# Fitting a nanobody to a heat-shock protein

A phenylalanine on a loop of our target, a heat-shock protein from Candidatus Aerophobetes, lies against four side chains of the starting nanobody. The site continues across neighbouring strands.

Target sequence: MAKKKDKVMVFPTVCAYHDEKDENLIIEVELPGVKKKDLKLEMTDEGFCASGERADSIYQACYSFLHEITLDEAKAKFDSGLLTITVPFQKPAKPKEIIIE

Starting nanobody: DVQLVESGGGLVQAGGSLRLSCAASGFKYRIHPMYWGRQAPGKGREWVSGIIGLFKTTYYASSVKGRFTISRDNAKNTLYLQMNNLKPEDTALYYCATAGMGGGVGGGQPIYWGQGTQVTVSS

Predicted starting complex, target first:
């Protein structure tokens, strides 16, 4: 009778950068051999975690956002083992003159 | 700076219990995963348990499942490992760990380890 083996934890490569117009945070997570159906992406306004399970391994990548982002407009695509997440930054508040009473 | 400080190790007889603590600072505790690993003398380091994802899914190595319970206190930024029914095979230096720390954009997911706390289980 074969013993059950524990899955290996793998911490994949994560690259994060701003697009040319400095409007979006672009995040790329390398998840070789993970199938889309086994991929889970969880996100809040503070950061995300991506996970992918294979027969012998669990891929885990988490990232904390440095800037305020627009969660509702975040997009993700997965192609050929690469998860690409596009997260728009929040636009800064416009200045206001505060009335002194 | 990421800091992970383990405590609660000690000497215990087989069948006994210990509770390990890990004080964490220098990162967004709610976002990043937290793990326990261990290293027995003369052996490689192995994963013991983890709390992962934003929904806090728990993971246990098969050798400890049903005996160990991982938990966290978000208010205190503290990770716990309750170890019950300890066996001599559980003797090891136990480490707290996290991954994915960093202040800027770029690069891969480094793993940060604490200094460890010794657990010794006598027959």
């Amino acid at each position: 009778m074969a013993k059950k083996k524990d899955k290996v934890m793998v911490f994949p490569t994560v690259c994060a950068y701003h697009d040319e117009k400095d409007e979006n945070l672009i995040i790329e997570v390398e998840l070789p051999g993970v199938k889309k159906k086994d991929l889970k992406l969880e996100m809040t306004d503070e950061g995300f975690c991506a996970s992918g399970e294979r027969a012998d391994s669990i891929y885990q990548a988490c990232y904390s956002f440095l800037h305020e982002i627009t969660l509702d407009e975040a997009k993700a695509k997965f192609d050929s083992g690469l998860l690409t997440i596009t997260v728009p930054f929040q636009k800064p508040a416009k200045p206001k003159e505060i009335i002194i009473e | 700076d990421v800091q992970l400080v383990e405590s609660g190790g000690g000497l215990v007889q087989a069948g006994g219990s210990l509770r390990l603590s890990c004080a964490a600072s220098g990162f967004k505790y709610r976002i990043h995963p937290m793990y326990w690993g261990r290293q027995a003398p003369g052996k490689g380091r192995e994963w013991v348990s983890g709390i992962i994802g934003l929904f806090k899914t728990t993971y246990y190595a098969s050798s400890v499942k049903g005996r160990f319970t991982i938990s966290r206190d978000n208010a205190k930024n503290t990770l716990y490992l309750q170890m019950n029914n300890l066996k001599p095979e559980d003797t090891a230096l136990y480490y707290c760990a996290t991954a994915g720390m960093g202040g800027g954009v770029g690069g891969g997911q480094p793993i940060y380890w604490g200094q460890g706390t010794q657990v010794t289980v006598s027959s």

All structures and binding effects here are computed, not measured. Numbering runs sequentially along each chain, without an antibody scheme. Mutations are always in the nanobody, whose binding loops are CDR1 to CDR3, and each contact names the nanobody residue first and its target partner second. The parent sequence is the best design so far.

## Ile52Asn, Leu54Val and Phe55Ile

In CDR2, Ile52 touches Gln60, Phe55 touches Glu42, and Leu54 spans Glu42, Met43, Phe48 and Cys49. Would you rate these mutations positive, negative or null for affinity?

Negative, by prediction. Asn52 hydrogen-bonds to Ser51 and Gln60, but Val54 and Ile55 reach only Glu42. New hydrogen bonds apparently cannot replace leucine's nonpolar reach.

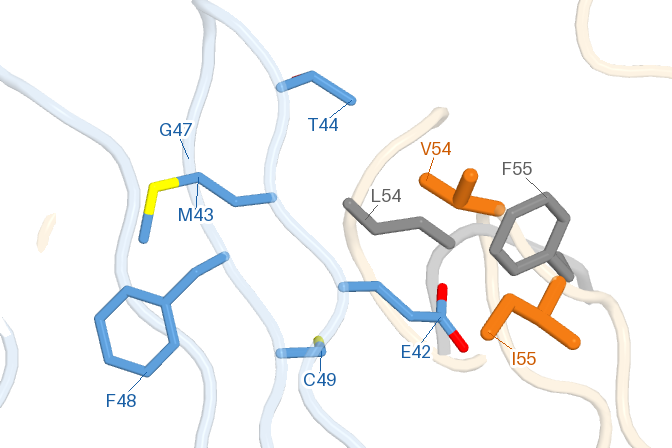
Leu54Val and Phe55Ile near target Glu42 and Met43, with old side chains gray, new ones orange and target residues blue. Throughout, dashed lines are the polar contacts of just the one model drawn; the discussion ignores those that don't recur across predictions.

## His32Phe, Gly102Asn and Gly104Ala

His32 in CDR1 meets Tyr63 and hydrogen-bonds to Ser64. In CDR3, Gly102 lacks a steady partner and Gly104 grazes Tyr63. Does this mutant raise, lower or preserve predicted binding?

It raises it, becoming the parent sequence. Phe32 makes little contact, but Asn102 hydrogen-bonds to Ser64, Ala104's backbone to Tyr63, and Met101's backbone to Cys62. A better-seated CDR3 may explain the gain.

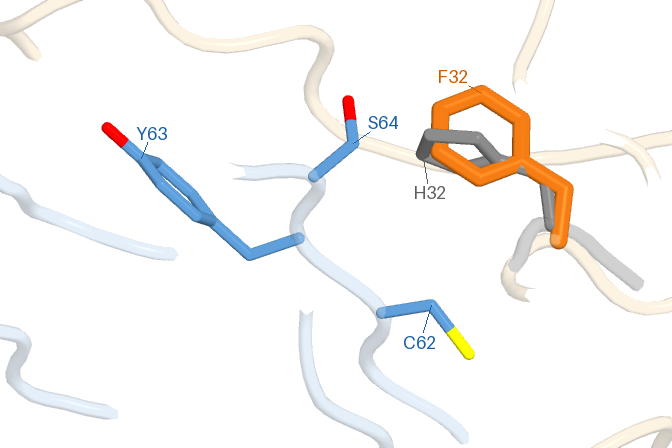
His32Phe beside target Cys62, Tyr63 and Ser64.

## Pro33Ala, Gly103Arg and Gln109Ser

Pro33 in CDR1 rests on Cys62. In CDR3, Gly103 hydrogen-bonds to Tyr63 and Ser64, and Gln109 to the backbones of Pro12, Gln60 and Cys62. Do these mutations weaken binding?

Yes, greatly, in the prediction. No reliable bound arrangement emerges, so blaming those hydrogen bonds is conjecture.

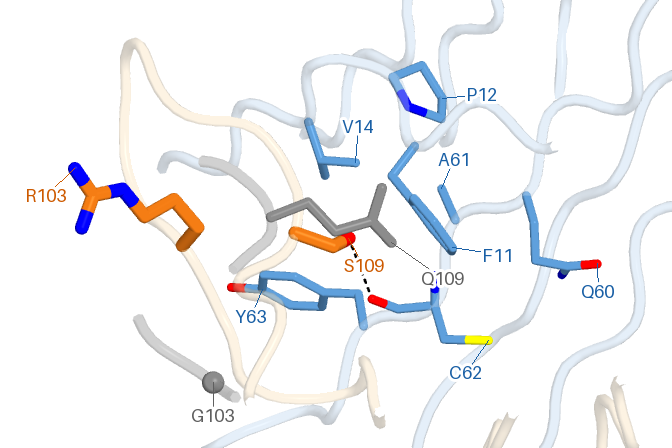
Gln109Ser and Gly103Arg with target Pro12, Gln60 and Tyr63.

## Tyr35His, Tyr59Val and Ile111Glu

Tyr35 (CDR1) covers Met9 and Phe11, Tyr59 (CDR2) brushes Ile58, and Ile111 (CDR3) touches Phe11. Do we get a better or a worse binder?

A far worse one, as modelled. His35 keeps both partners and Val59 grazes Met9, but Glu111 and framework Trp47 lose Phe11. Charge probably suits that aromatic patch poorly.

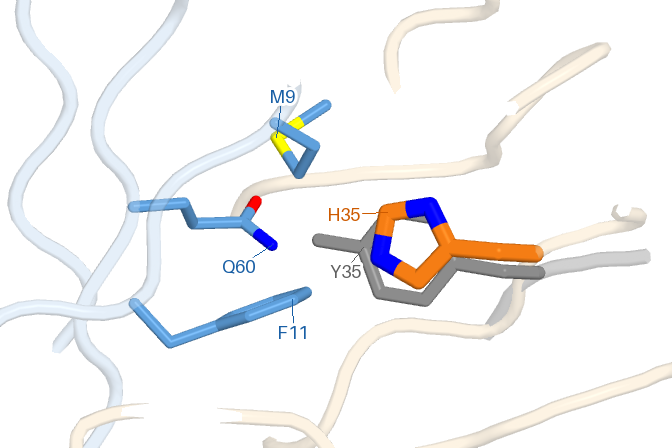
Tyr35His near target Met9 and Phe11.

## Pro33Ser and Ile52Leu

Pro33 lies against Cys62, and Ile52 against Gln60. Is replacing them good or bad for binding?

Good, by prediction, and both mutations join the parent sequence. Ser33 hydrogen-bonds to Gln60 while Leu52 reaches Met9, plausibly giving the amide a polar partner and the methionine a greasy one.

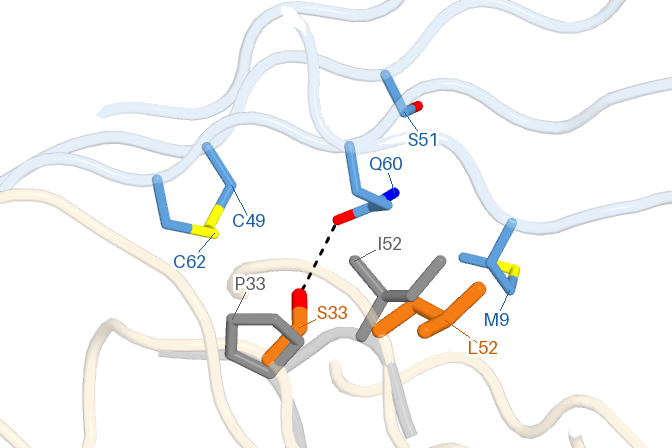
Ile52Leu and Pro33Ser near target Met9 and Gln60.

## Phe32Trp, Gly107Ala and Gly108Phe

Phe32 now lies on Cys62 and Tyr63. In CDR3, Gly107 skims Val14 and Cys15, and Gly108 pairs backbones with Val14. Positive, negative or null for affinity?

Null, most likely: the prediction hardly moves, and the parent sequence stays. Trp32 hydrogen-bonds to Ser64 as Asn102 lets go, Ala107 meets Cys15, and Phe108 retains the pairing. Gains and losses seem to cancel.

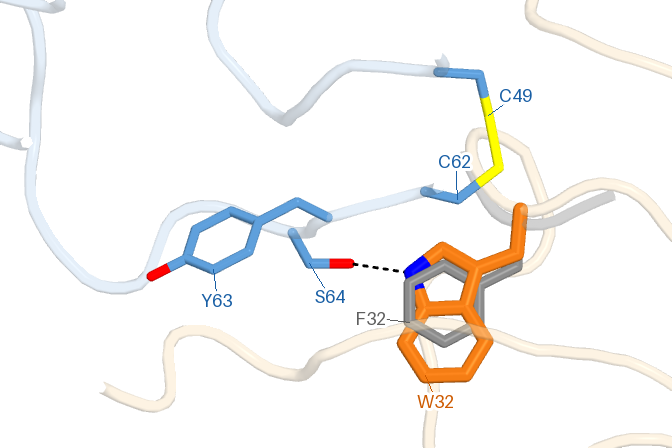
Phe32Trp beside target Cys62 and Ser64.

## Leu52Ser, Ala104Leu and Gly106Leu

Leu52 touches Met9, while CDR3's backbone bonds through Ala104 to Tyr63 and through Gly106 to Ala16. Is predicted binding raised, lowered or preserved?

Lowered sharply. Ser52 hydrogen-bonds to Glu42, Leu104 only grazes Ala16, and Leu106 has no steady partner. The leucines may crowd CDR3 off the target's strand.

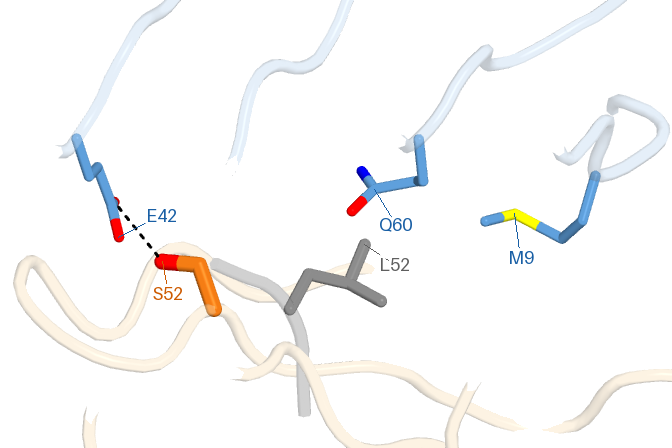
Leu52Ser among target Met9, Glu42 and Gln60.

## Ser33Thr, Leu54Val and Tyr59Phe

Ser33 bonds to Gln60, Leu54 contacts Glu42 and Met43, and Tyr59 leans on Ile58. Do these substitutions weaken predicted binding?

Yes, they do. Thr33 keeps its bond and Phe59 adds Met9, but Val54 misses Met43 and Leu52 loses Met9. Again, valine looks too short.

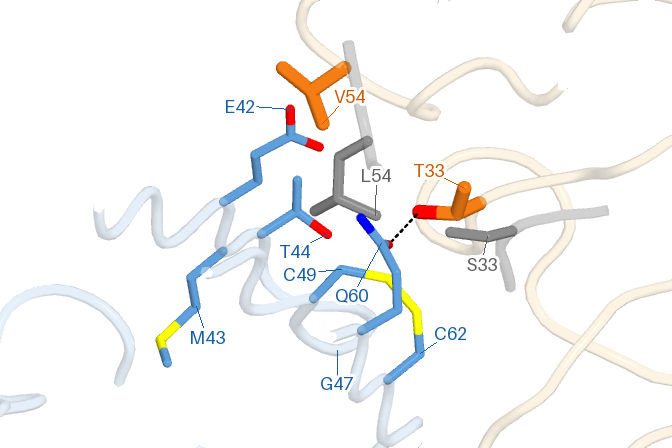
Leu54Val and Ser33Thr near target Glu42, Met43 and Gln60.

## Leu52Gly, Gly53Ser and Val105Gly

In CDR2, Leu52 meets Met9 and Gly53 skims Glu42. Val105 in CDR3 covers Ala16 and Tyr17. A better binder or a worse one?

Far worse, as computed. Gly52 loses contact, Ser53 adds little, and Gly105 offers only a backbone bond to Ala16. Removing two hydrophobic side chains probably costs too much packing.

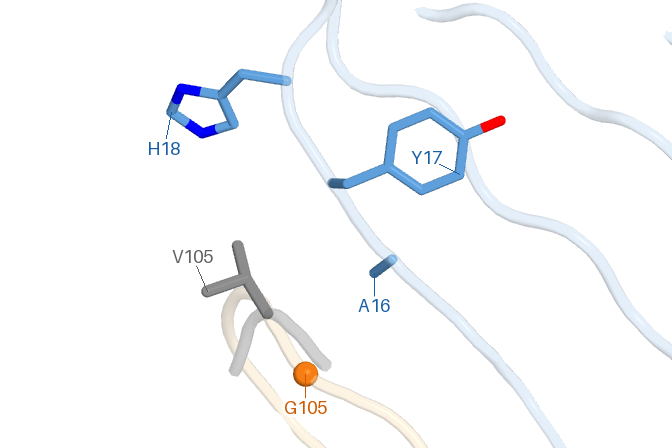
Val105Gly beside target Ala16 and Tyr17.

## Leu52Tyr, Leu54Lys and Asn102Tyr

The two leucines cover Met9, Glu42 and Met43, and Asn102 bonds to Ser64. Good or bad for predicted binding?

Very bad. The nanobody shifts, with Tyr52 bonding to Glu42, Tyr102 meeting Leu66, and Lys54 finding no steady partner. Bulk and charge in CDR2 may dislodge it.

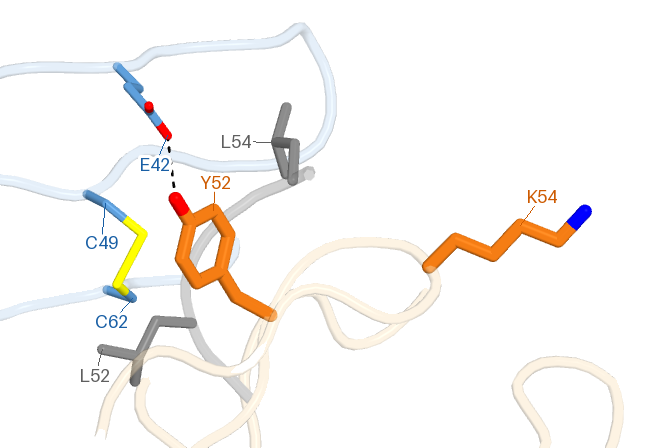
Leu52Tyr and Leu54Lys near target Glu42 and Cys49, with the parent overlaid on the mutant's pose.

## Ile31Val and Gly108Pro

Ile31 in CDR1 touches Glu46 and Gly47, and Gly108 pairs with Val14. How would you rate the effect on affinity?

Negative, the prediction says. Val31 adds Ser64, but Pro108 loses Val14. Proline lacks a backbone NH and restricts the chain, which could break the pairing.

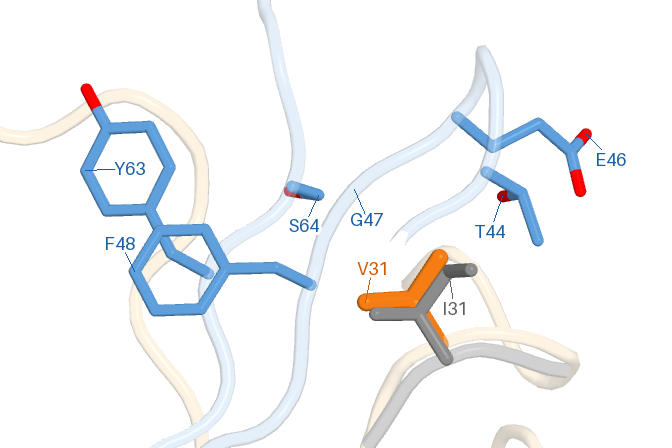
Ile31Val near target Glu46, Gly47 and Ser64.

## Leu52Trp, Gly108Val and Ile111Leu

Leu52 contacts Met9, Gly108 bonds to Val14, and Ile111 meets Phe11. Does modelled binding rise, fall or hold?

It falls. Trp52 spreads over Met9, Ile58 and Gln60, and Leu111 keeps Phe11, but Val108 and Ser33 lose their hydrogen bonds. Added bulk may be displacing polar contacts.

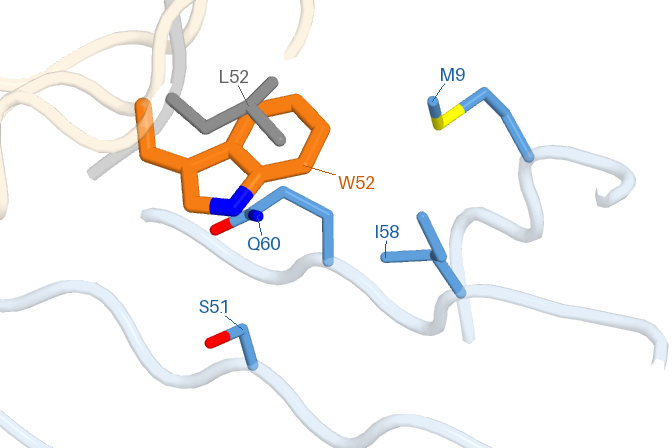
Leu52Trp among target Met9, Ile58 and Gln60.

## Arg30Ala and Ala99Arg

Arg30 in CDR1 brushes Glu46, and Ala99 in CDR3 sits against Phe11. Does this pair weaken binding?

Yes, severely, by prediction. Ala30 has no partner. Arg99 still meets Phe11, but Phe32 loses Cys62 and Tyr63, and Ser33 loses Gln60, suggesting that the long, charged arginine disturbs CDR1.

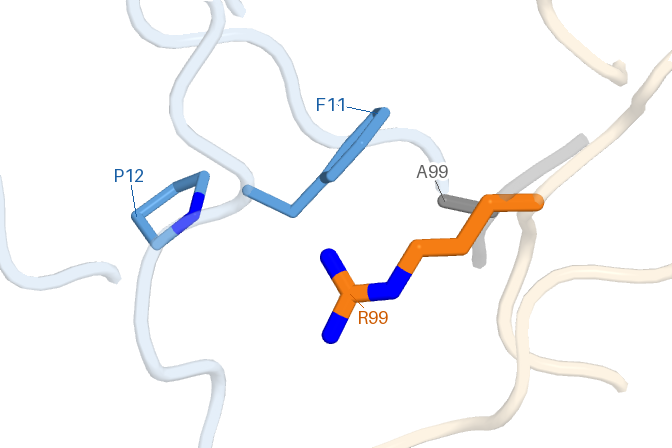
Ala99Arg beside target Phe11 and Pro12.

## Ile31Val, Gly100Ile and Gly106Ser

Ile31 touches Glu46 and Gly47. In CDR3, Gly100 grazes Cys62 and Gly106 pairs with Ala16. Is this mutant a better or a worse binder?

A better one, as computed, and it becomes the parent sequence. Val31 adds Ser64, Lys28 bonds to Phe65's backbone, and Leu52 gains Gln60. Yet Ile100 and Ser106 make little or no contact and several CDR3 bonds disappear, so contacts explain this poorly. Ile31Val also appeared in a losing mutant and cannot simply take the credit.

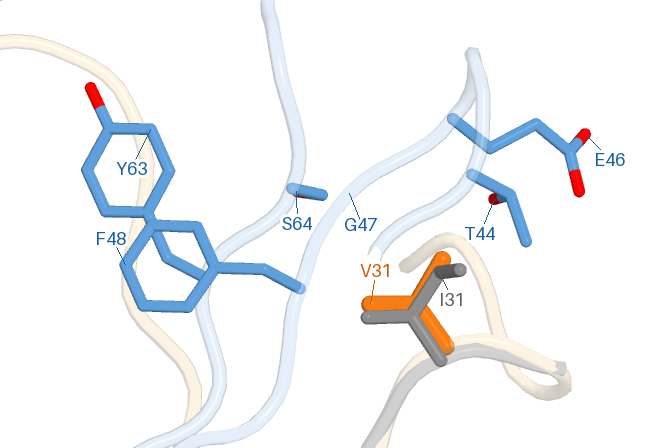
Ile31Val with target Glu46, Gly47 and Ser64.

## Lys28Tyr and Val31His

In CDR1, Lys28 holds Ser64 and Phe65, while Val31 covers Glu46, Gly47 and Ser64. Good or bad for binding?

Very bad, in the prediction. Tyr28 moves to Glu46, and His31 merely skims Thr44 and Cys49. Rings seem to fit this edge poorly.

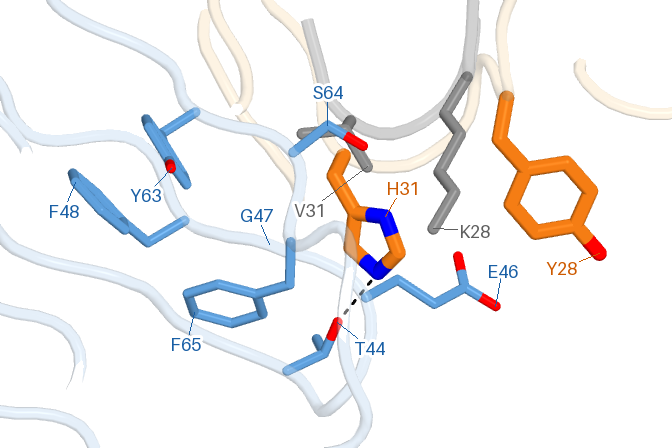
Val31His and Lys28Tyr near target Glu46, Ser64 and Phe65.

## Met101Leu, Ala104Gly and Val105Gly

In CDR3, Met101 covers Val14, Ala61 and Tyr63, Ala104 grazes Ala16, and Val105 covers Val14, Ala16 and Tyr63. Positive, negative or null for predicted affinity?

Strongly negative. Leu101 loses Ala61, and both glycines make only glancing contact. They probably sacrifice packing and loosen the loop.

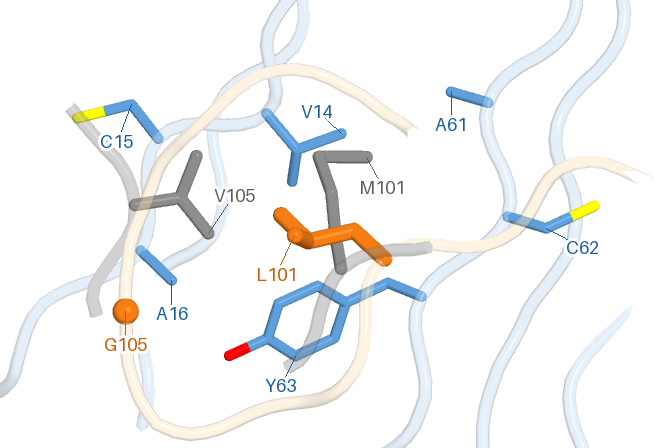
Met101Leu and Val105Gly near target Val14, Ala16 and Tyr63.

## Phe32Ser, Tyr59Arg and Gly107Pro

Phe32 spans Cys62 to Ser64, Tyr59 touches Ile58, and Gly107 now pairs backbones with Val14. Do the mutations raise, lower or preserve computed binding?

They lower it greatly. Arg59 forms a salt bridge with Glu53, but Ser32 and Pro107 scarcely reach the target. The bridge apparently cannot repay the lost packing and pairing.

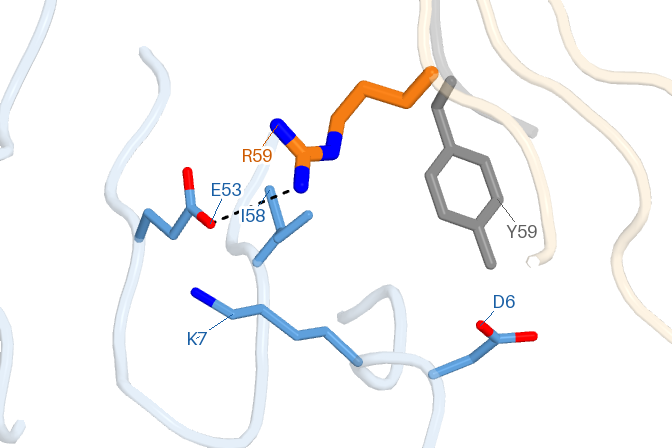
Tyr59Arg near target Glu53 and Ile58.

## Ser33Ala and Asn102Ser

Ser33 bonds to Gln60, and Asn102 now rests on Leu66. Does this mutant weaken predicted binding?

Yes, by a wide margin. Ser102 keeps Leu66 and bonds to Ser64, but Ala33 only grazes Cys62, and Lys28 loses its hold. The missing hydroxyl may have helped position CDR1.

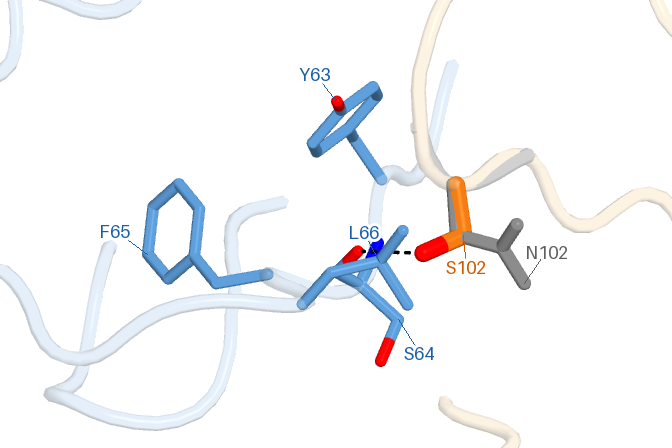
Asn102Ser beside target Ser64 and Leu66.

## Leu54Asn, Phe55Gln and Gln109Lys

Leu54 covers Glu42, Met43 and Cys49, and Phe55 meets Glu42. Gln109 lies against Phe11, Val14 and Ala61, bonding to Pro12 and Gln60. Better or worse as a binder?

Far worse, by prediction, with no trustworthy arrangement to inspect. Lost CDR2 packing and a buried lysine charge are both possible causes.

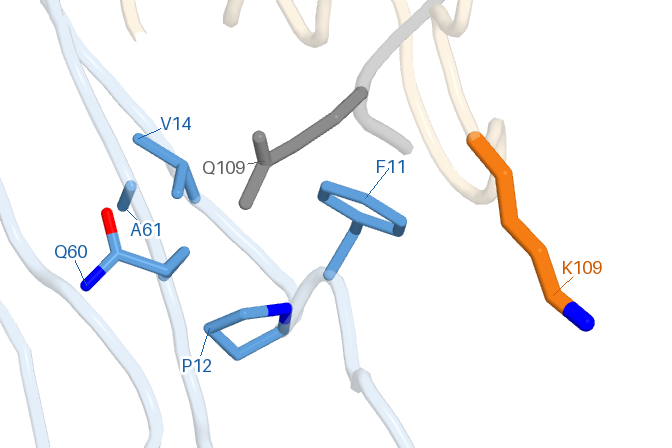
Gln109Lys, overlaid on the parent's pose, near target Phe11, Val14 and Gln60.

## What this target wants

The best design carries Ile31Val, His32Phe, Pro33Ser, Ile52Leu, Gly100Ile, Gly102Asn, Gly104Ala and Gly106Ser. Its predicted binding far exceeds the starting nanobody's, and its interface is modelled with confidence.

Final sequence: DVQLVESGGGLVQAGGSLRLSCAASGFKYRVFSMYWGRQAPGKGREWVSGILGLFKTTYYASSVKGRFTISRDNAKNTLYLQMNNLKPEDTALYYCATAIMNGAVSGGQPIYWGQGTQVTVSS

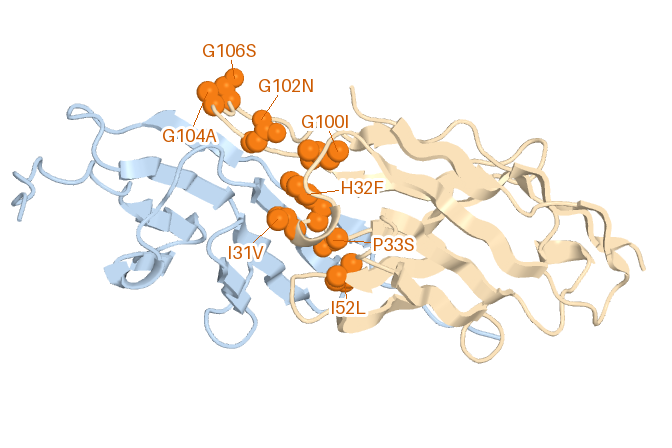
The final complex, with the target pale blue, the nanobody pale orange and mutated side chains as orange spheres.

Because the mutations came in groups, individual preferences are inferences. Around the target's Met9 and Phe11, the predictions favor an uncharged cover of nanobody Tyr35, Trp47, Ala99 and Ile111. In CDR2 they favor leucine at both 52 and 54. In CDR1 they favor Lys28, a compact aliphatic residue at 31, phenylalanine or tryptophan at 32, and Ser33 bonding to the target's Gln60. In CDR3 they favor hydrophobic Met101 and Val105 over the target's Val14 and Tyr63, with Gln109 bonding to the target's backbone.

The predictions disfavor new charges beside the target's Phe11, tiny, polar or aromatic residues at nanobody position 52, shorter or charged ones at 54, glycine at 105, and proline at 107 or 108, where CDR3 pairs with the target's strand.